A binder for this site on an AraC family transcriptional regulator from Parabacteroides merdae faced a mixed chemical problem. The target's helices presented leucine, isoleucine and phenylalanine side chains interspersed with charged ones, and a partner had to cover the greasy surface without leaving those charges stranded from water.

Target sequence: MQERQYCETLLRMLQSELTGTKRKDLITKSIELILVYCSSFFDRQHSITNETKRSHIVSRLEHLLDDYYMAGEQHSNGLPTVRFCADCLCIAPNYLGDLIRQETGDSANHFIGRYVVRHAKDLLMSGKSVTETAYALGFDFPSHLSRLFNRIEGVTPSAYVRQVPKIESKI

The starting design was a 67-residue minibinder with two helices: MSEDELFERMMAFLLESYRVAEQLARQFAEEGEDEMAEEIRFLARALRFEYRPYVRALEARRRRRRQ

Here is the predicted structure of the unmutated complex.
């Protein structure tokens, strides 16, 4: 109850800045306080998260990455970083790395790379070029996608497209 | 107030906070304050992703109560 009252006050303060003087420190601190209060509320109310947090870290990271790309954040902010993911999950980057390694055997950075390559495969098979795919996923240069793709799959994106069976054939 | 109503109100609050933060970021970007706009967008992304677990928990509860 008390936390809700504080959040409502902070929201009203943010709303007033839309038509007001736009005091930069007030805006950023208010958003940060909203995040703290909501995170505390979430932790108390989300029994699954509190009790099974470690055992679900892979799912939480995948859903975060799904939301990142669904929202189009890569067009403004590039590839999702380990730091960004850790901040959203409210844990230290090293701790996220430890949890992901325990569950998957991969570093957090490598796990994110596998996620990106999975989506690159989907885009390539839908008919997008390597260049179009790289930019759609937030790479600055197509060669960066090709390097990551080859490291993960053992073949280049172009080779991958040639060797994948054409299930949705021209027939 | 039920727990479902409390979750829904917190979700509405988070969504509105995200919308206001995005509007503020756009206003700063239009004024040439790119560093400030980027900072607010970072915070807005955090607001957006903090409510995902609430939505998932609420949807799971609704599925169990199947009509």
């Amino acid at each position: 109850m008390q936390e809700r009252q504080y959040c409502e006050t902070l929201l009203r303060m943010l709303q007033s800045e839309l038509t007001g003087t736009k005091r930069k420190d007030l805006i950023t601190k208010s958003i940060e306080l909203i995040l703290v209060y909501c995170s505390s509320f979430f932790d108390r109310q989300h029994s699954i998260t509190n009790e099974t947090k470690r055992s679900h870290i892979v799912s939480r990271l995948e859903h975060l990455l799904d939301d990142y790309y669904m929202a189009g954040e890569q067009h403004s902010n590039g590839l999702p970083t380990v730091r960004f993911c850790a901040d959203c999950l409210c844990i230290a980057p090293n701790y996220l790395g430890d949890l992901i390694r325990q569950e998957t055997g991969d570093s957090a950075n490598h796990f994110i790379g596998r996620y990106v390559v999975r989506h690159a495969k989907d885009l390539l098979m839908s008919g997008k070029s390597v260049t179009e795919t790289a930019y759609a996923l937030g790479f600055d240069f197509p060669s960066h996608l090709s390097r990551l793709f080859n490291r993960i799959e053992g073949v280049t994106p172009s080779a991958y497209v040639r060797q994948v069976p054409k299930i949705e054939s021209k027939i | 107030m039920s727990e479902d109503e409390l979750f829904e109100r917190m979700m509405a609050f988070l969504l509105e906070s995200y919308r206001v933060a995005e509007q503020l970021a756009r206003q700063f970007a239009e004024e040439g304050e790119d560093e400030m706009a980027e900072e607010i967008r970072f915070l807005a992304r955090a607001l957006r992703f903090e409510y995902r677990p609430y939505v998932r928990a609420l949807e799971a509860r609704r599925r169990r109560r199947r009509q």

All structures and outcomes here were computed predictions, and none was tested by experiment. Each round made substitutions in the current lead, the best design up to that point, and was compared with it.

## Round 1: L43F

For L43F, the model expected binding to fall sharply. In the binder's second helix, L43 had rested against the target's T28, I31 and E32, whereas the variant could not be placed reliably on the target. A rigid aromatic ring may have been too bulky for that space. The starting design remained the lead.

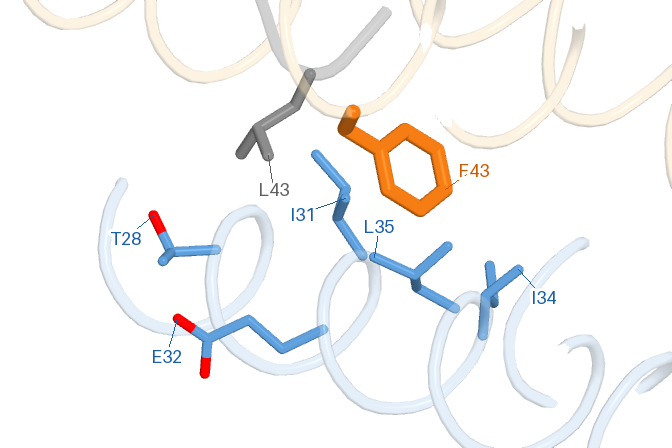
L43F is shown beside the target's T28, I31, E32, I34 and L35, with the old side chain gray, the new one orange and target residues blue. Only one of the repeated predictions is pictured each time, with dashes for its possible hydrogen bonds; the discussion ignores those that don't recur across predictions.

## Round 2: L24M/R45K/L47W

The L24M/R45K/L47W variant was predicted to lose much of its affinity. The binder's L24 had touched the target's E17, L18 and I27, its L47 had covered I31, I34 and L35, and its R45 had made a salt bridge to E73 and a hydrogen bond to N77. No dependable complex emerged. Tryptophan could have crowded the hydrophobic surface, but the blame could not be assigned to a single substitution, and all were dropped.

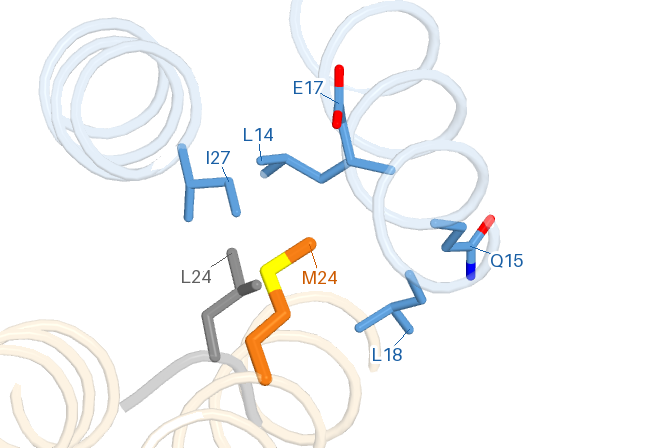
L24M is shown with the target's L14, Q15, E17, L18 and I27.

## Round 3: E3Q

Computed for E3Q: essentially unaltered binding. Near the start of the binder's first helix, E3 had only grazed the target's Q45, and glutamine formed a hydrogen bond with it. Meanwhile the binder's F7 left the target's F41 and Q45, and its Y54 lost a hydrogen bond to the backbone of C38. Gain and losses may have cancelled, and the lead stood.

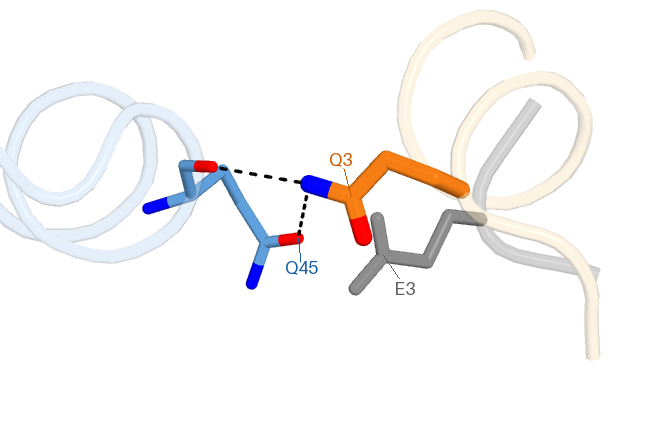
E3Q is shown with the target's Q45.

## Round 4: L14K/L24R/L43M

For L14K/L24R/L43M, the model expected a steep drop in binding. The binder's L14 had lain against the target's C38, L24 against L18 and I27, and L43 against I31. The variant had no trustworthy placement. Burying charges where leucines had met nonpolar surface was a plausible cost, although the substitutions were not tested separately. None was kept.

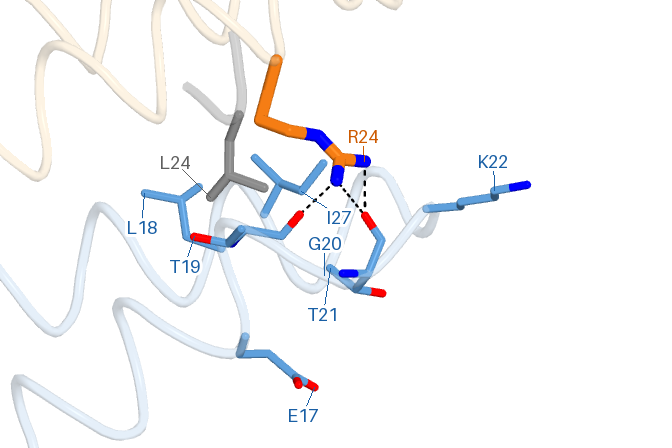
L24R is shown with the target's E17 through K22 and I27.

## Round 5: E31D

The E31D variant kept about the same predicted affinity. At the end of the binder's first helix, the shorter aspartate turned a glancing contact with the target's K22 into a salt bridge, while the binder's R45 and F49 came off the target's F84. Exposed salt bridges often contribute little because water competes for both charges, which may have applied here. The lead was unchanged.

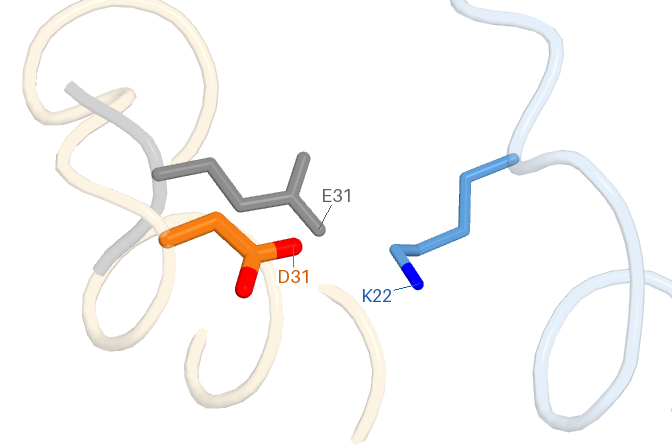
E31D is shown with the target's K22.

## Round 6: R9E/F42Y/L47F

Computed for R9E/F42Y/L47F: much the same binding. At binder position 9, glutamate replaced a like-charge encounter with the target's R4 by a salt bridge. The binder's Y42 stayed on the target's F84 and D87, reached R83 and hydrogen-bonded to D87, while F47 covered I31, I34 and L35 as leucine had. These favorable-looking contacts did not explain the flat result, and the set was not carried forward.

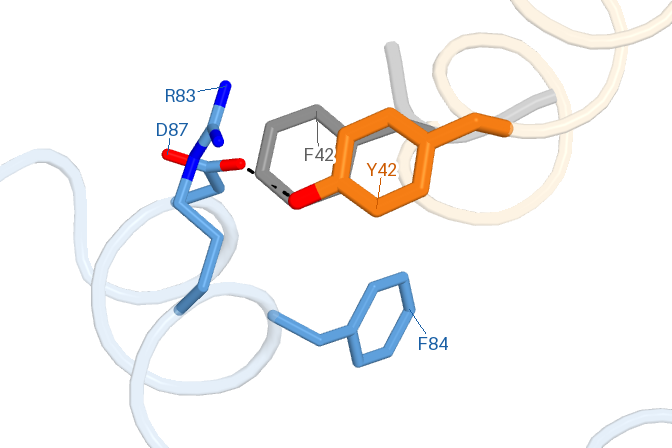
F42Y is shown with the target's R83, F84 and D87.

## Round 7: L43K/E50T/P53M

For L43K/E50T/P53M, the model expected binding to rise. The binder's K43 kept leucine's contact with the target's I31 and formed salt bridges to E32 and D87. Lysine plausibly suited this boundary, with a slender hydrocarbon stem for the nonpolar surface and a charged tip for the acids.

Threonine at binder position 50 largely withdrew from the target's L35, where glutamate had lain, and methionine took over proline's contact with the target's F42, perhaps also steadying the helix. Elsewhere the binder's E3 hydrogen-bonded to Q45, F7 reached F42, and R52 paired with E73, all on the target. The credit belonged to the trio, which became the current lead.

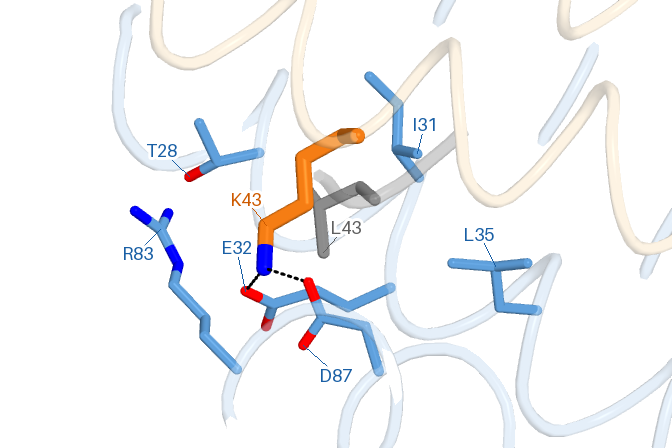
L43K is shown with the target's T28, I31, E32, L35, R83 and D87.

## Round 8: F13L/L14E/I40G

The F13L/L14E/I40G variant suffered a large predicted loss of affinity. Leucine at binder position 13 kept the target's R4 and E8 but lost C7, and glutamate at 14 set a charge against C38. Glycine at 40 gave up the target's I27, and the binder's L24 lost the target's L14. A buried charge, lost packing and glycine's tendency to weaken helices could each have contributed. The lead stayed.

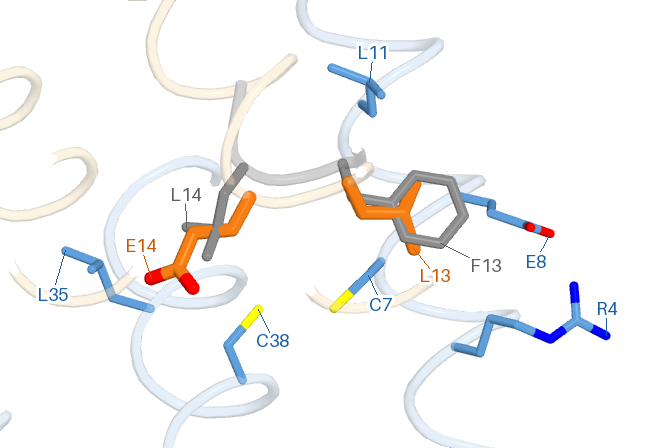
F13L and L14E are shown with the target's R4, C7, E8, L11, L35 and C38.

## Round 9: R9K/S17D/E39F

Computed for R9K/S17D/E39F: far weaker binding. In the lead, the binder's R9 sat near the target's R4, S17 against I34, and E39 in a salt bridge with R83. The variant's position could not be established. Aspartate beside a hydrophobic residue and the removal of the ion pair were both reasonable suspects, and the set was discarded.

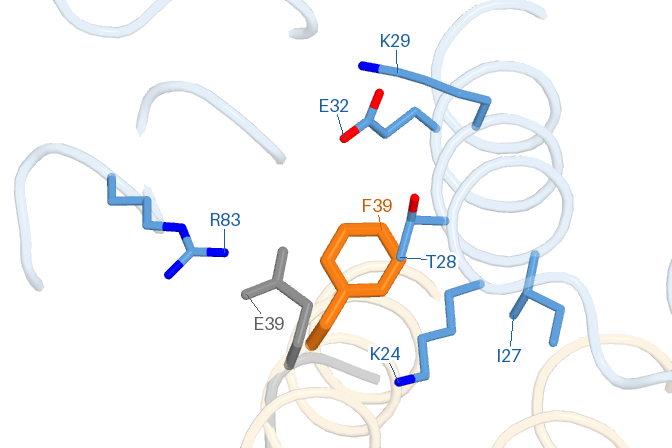
E39F is shown with the target's K24, I27, T28, K29, E32 and R83, with the variant laid onto the earlier design's pose.

## Round 10: Q27I

For Q27I, the model expected binding to hold. The binder's Q27 had hydrogen-bonded to the target's K22 and to the backbone of L18. Isoleucine could do neither but still leaned on K22, and the binder's M36 gained the target's T28. Those hydrogen bonds therefore seemed dispensable, though the lead retained its glutamine.

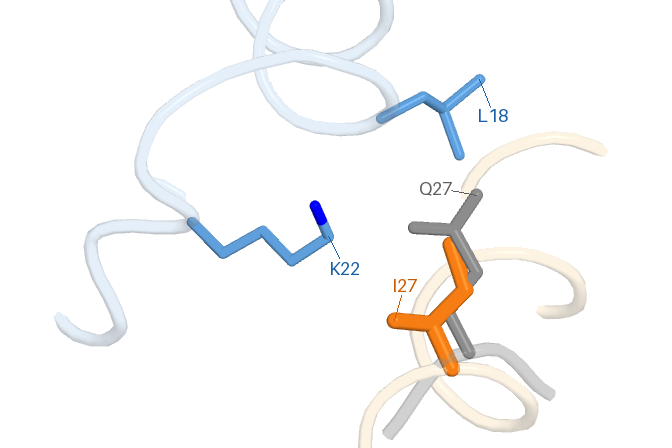
Q27I is shown with the target's L18 and K22.

## Round 11: M36F

The M36F variant was predicted to keep its affinity. Early in the binder's second helix, methionine and phenylalanine both lay against the target's K24. The ring found no new partner, so its bulk apparently added nothing, and it was not adopted.

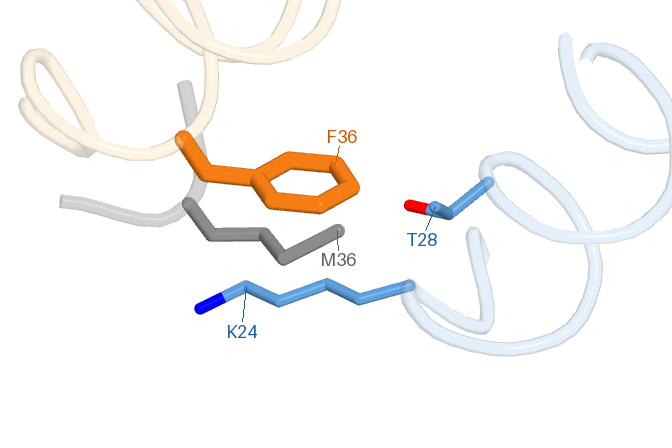
M36F is shown with the target's K24 and T28.

## Round 12: L6M

Computed for L6M: little change in binding. Methionine met the target's R4 and F41 just as leucine had, while the binder's distant R56 slipped off the target's D67. Either nonpolar chain seemed adequate at position 6, and leucine stayed.

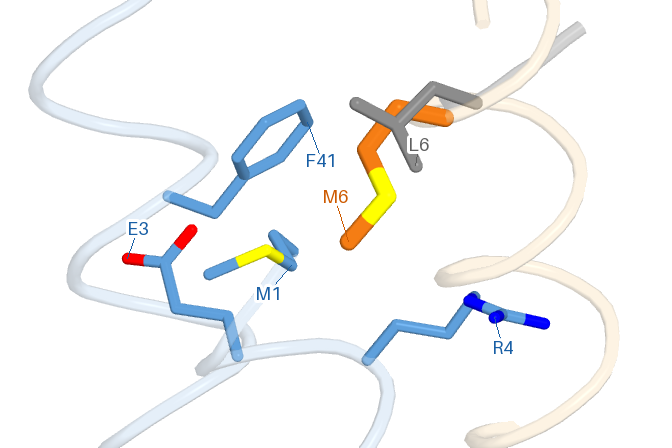
L6M is shown with the target's M1, E3, R4 and F41.

## Round 13: F49R

For F49R, the model expected binding to strengthen. The binder's F49 had touched a separate target patch comprising L64, D67, Y68, E73, F84 and C88, of which arginine kept only C88. The binder's E39 gained the target's T28, and its R56 lost D67. The contacts did not explain the improvement, though they suggested that aromatic packing on this patch was unnecessary. F49R joined the current lead.

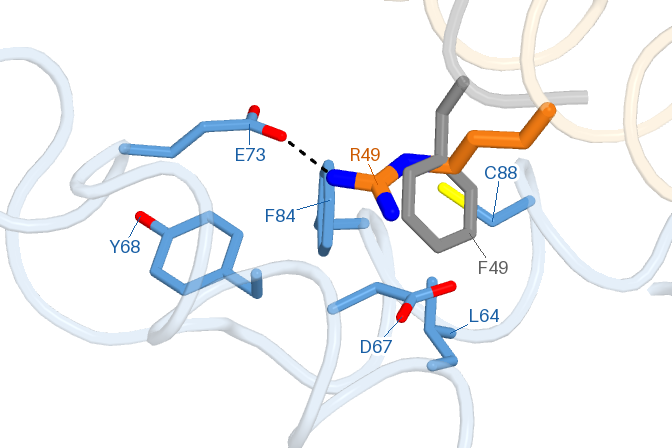
F49R is shown with the target's L64, D67, Y68, E73, F84 and C88.

## Round 14: F13I

The F13I variant gained predicted affinity. In this lead, the binder's F13 touched the target's C7, L11, I34 and C38. Isoleucine touched C7 and E8, and the binder's M10 newly reached the target's E3. A smaller side chain may have let the first helix settle more comfortably. Leucine here had belonged to a much poorer variant in round 8, but its companion substitutions prevented a fair comparison. F13I was carried forward.

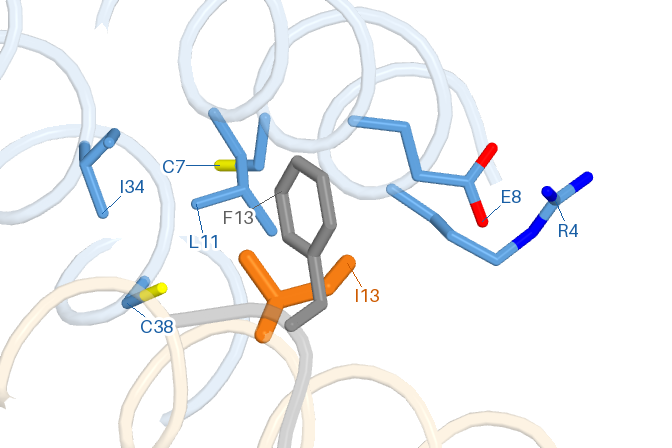
F13I is shown with the target's R4, C7, E8, L11, I34 and C38.

## Round 15: M53S

Computed for M53S: roughly unaltered binding. Serine still touched the target's F42, and the binder's R49 picked up the target's H63. A long hydrophobic chain thus appeared unnecessary at position 53, but with no clear gain, methionine remained.

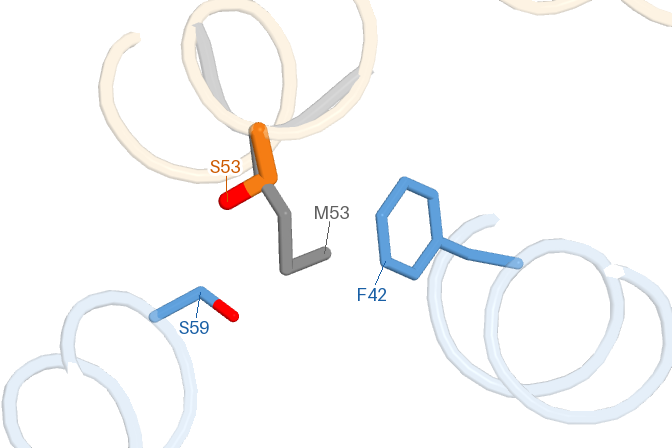
M53S is shown with the target's F42 and S59, with the old binder laid onto the new pose.

## Round 16: Y18F/F28Y/R61E

For Y18F/F28Y/R61E, the model expected binding to stay level. Binder position 18 made no lasting contact in either form, and glutamate at 61 gave up arginine's faint touch on the target's Q45 and H46. The binder's Y28 preserved the ring's packing on the target's K22, K24 and I27 and added a hydrogen bond to the K22 backbone, while its L24 lost the target's L14. These small changes apparently balanced, and the lead stood.

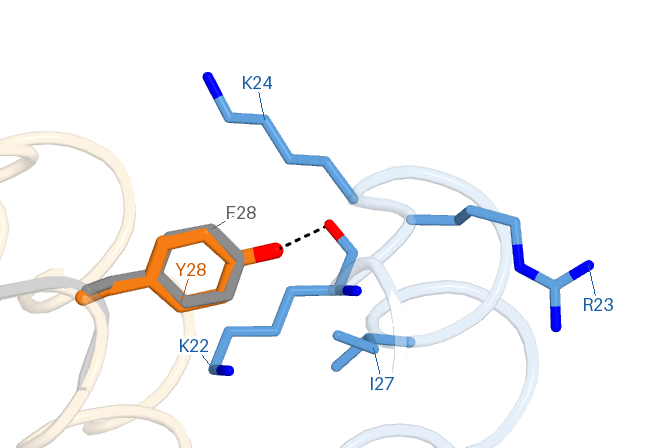
F28Y is shown with the target's K22, R23, K24 and I27, with the old binder laid onto the new pose.

## What the target asked of a binder

The best design carried F13I/L43K/F49R/E50T/P53M and was predicted to bind far better than the start, with a confidently modelled interface: MSEDELFERMMAILLESYRVAEQLARQFAEEGEDEMAEEIRFKARALRRTYRMYVRALEARRRRRRQ

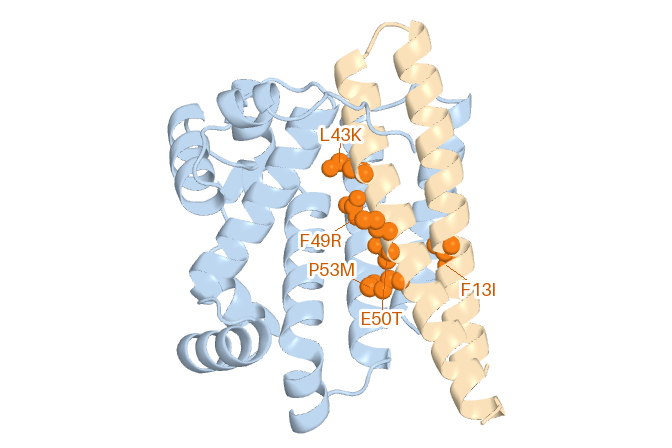
The whole final complex is shown with the target pale blue, the binder pale orange and the side chains that differ from the start as orange spheres.

The predictions favored a continuous nonpolar face. Binder L6, F7, M10, L14 and Y54 covered the target's C38, F41 and F42. Binder V20, L24, F28 and I40 covered the target's L14, L18 and I27, while A46 and L47 met its I31 and L35. Isoleucine was preferred to phenylalanine at binder position 13, and arginine to phenylalanine at 49. Lysine at 43, pairing with the target's E32, was favored as part of a set with T50 and M53.

Binder positions 6, 27, 36 and 53 tolerated the alternatives tried, and extra polar contacts at the rim brought no clear predicted gain. The predictions argued against phenylalanine at 43. Less directly, since these came in combinations, they argued against charges at 14, 17 or 24, glycine at 40 and tryptophan at 47.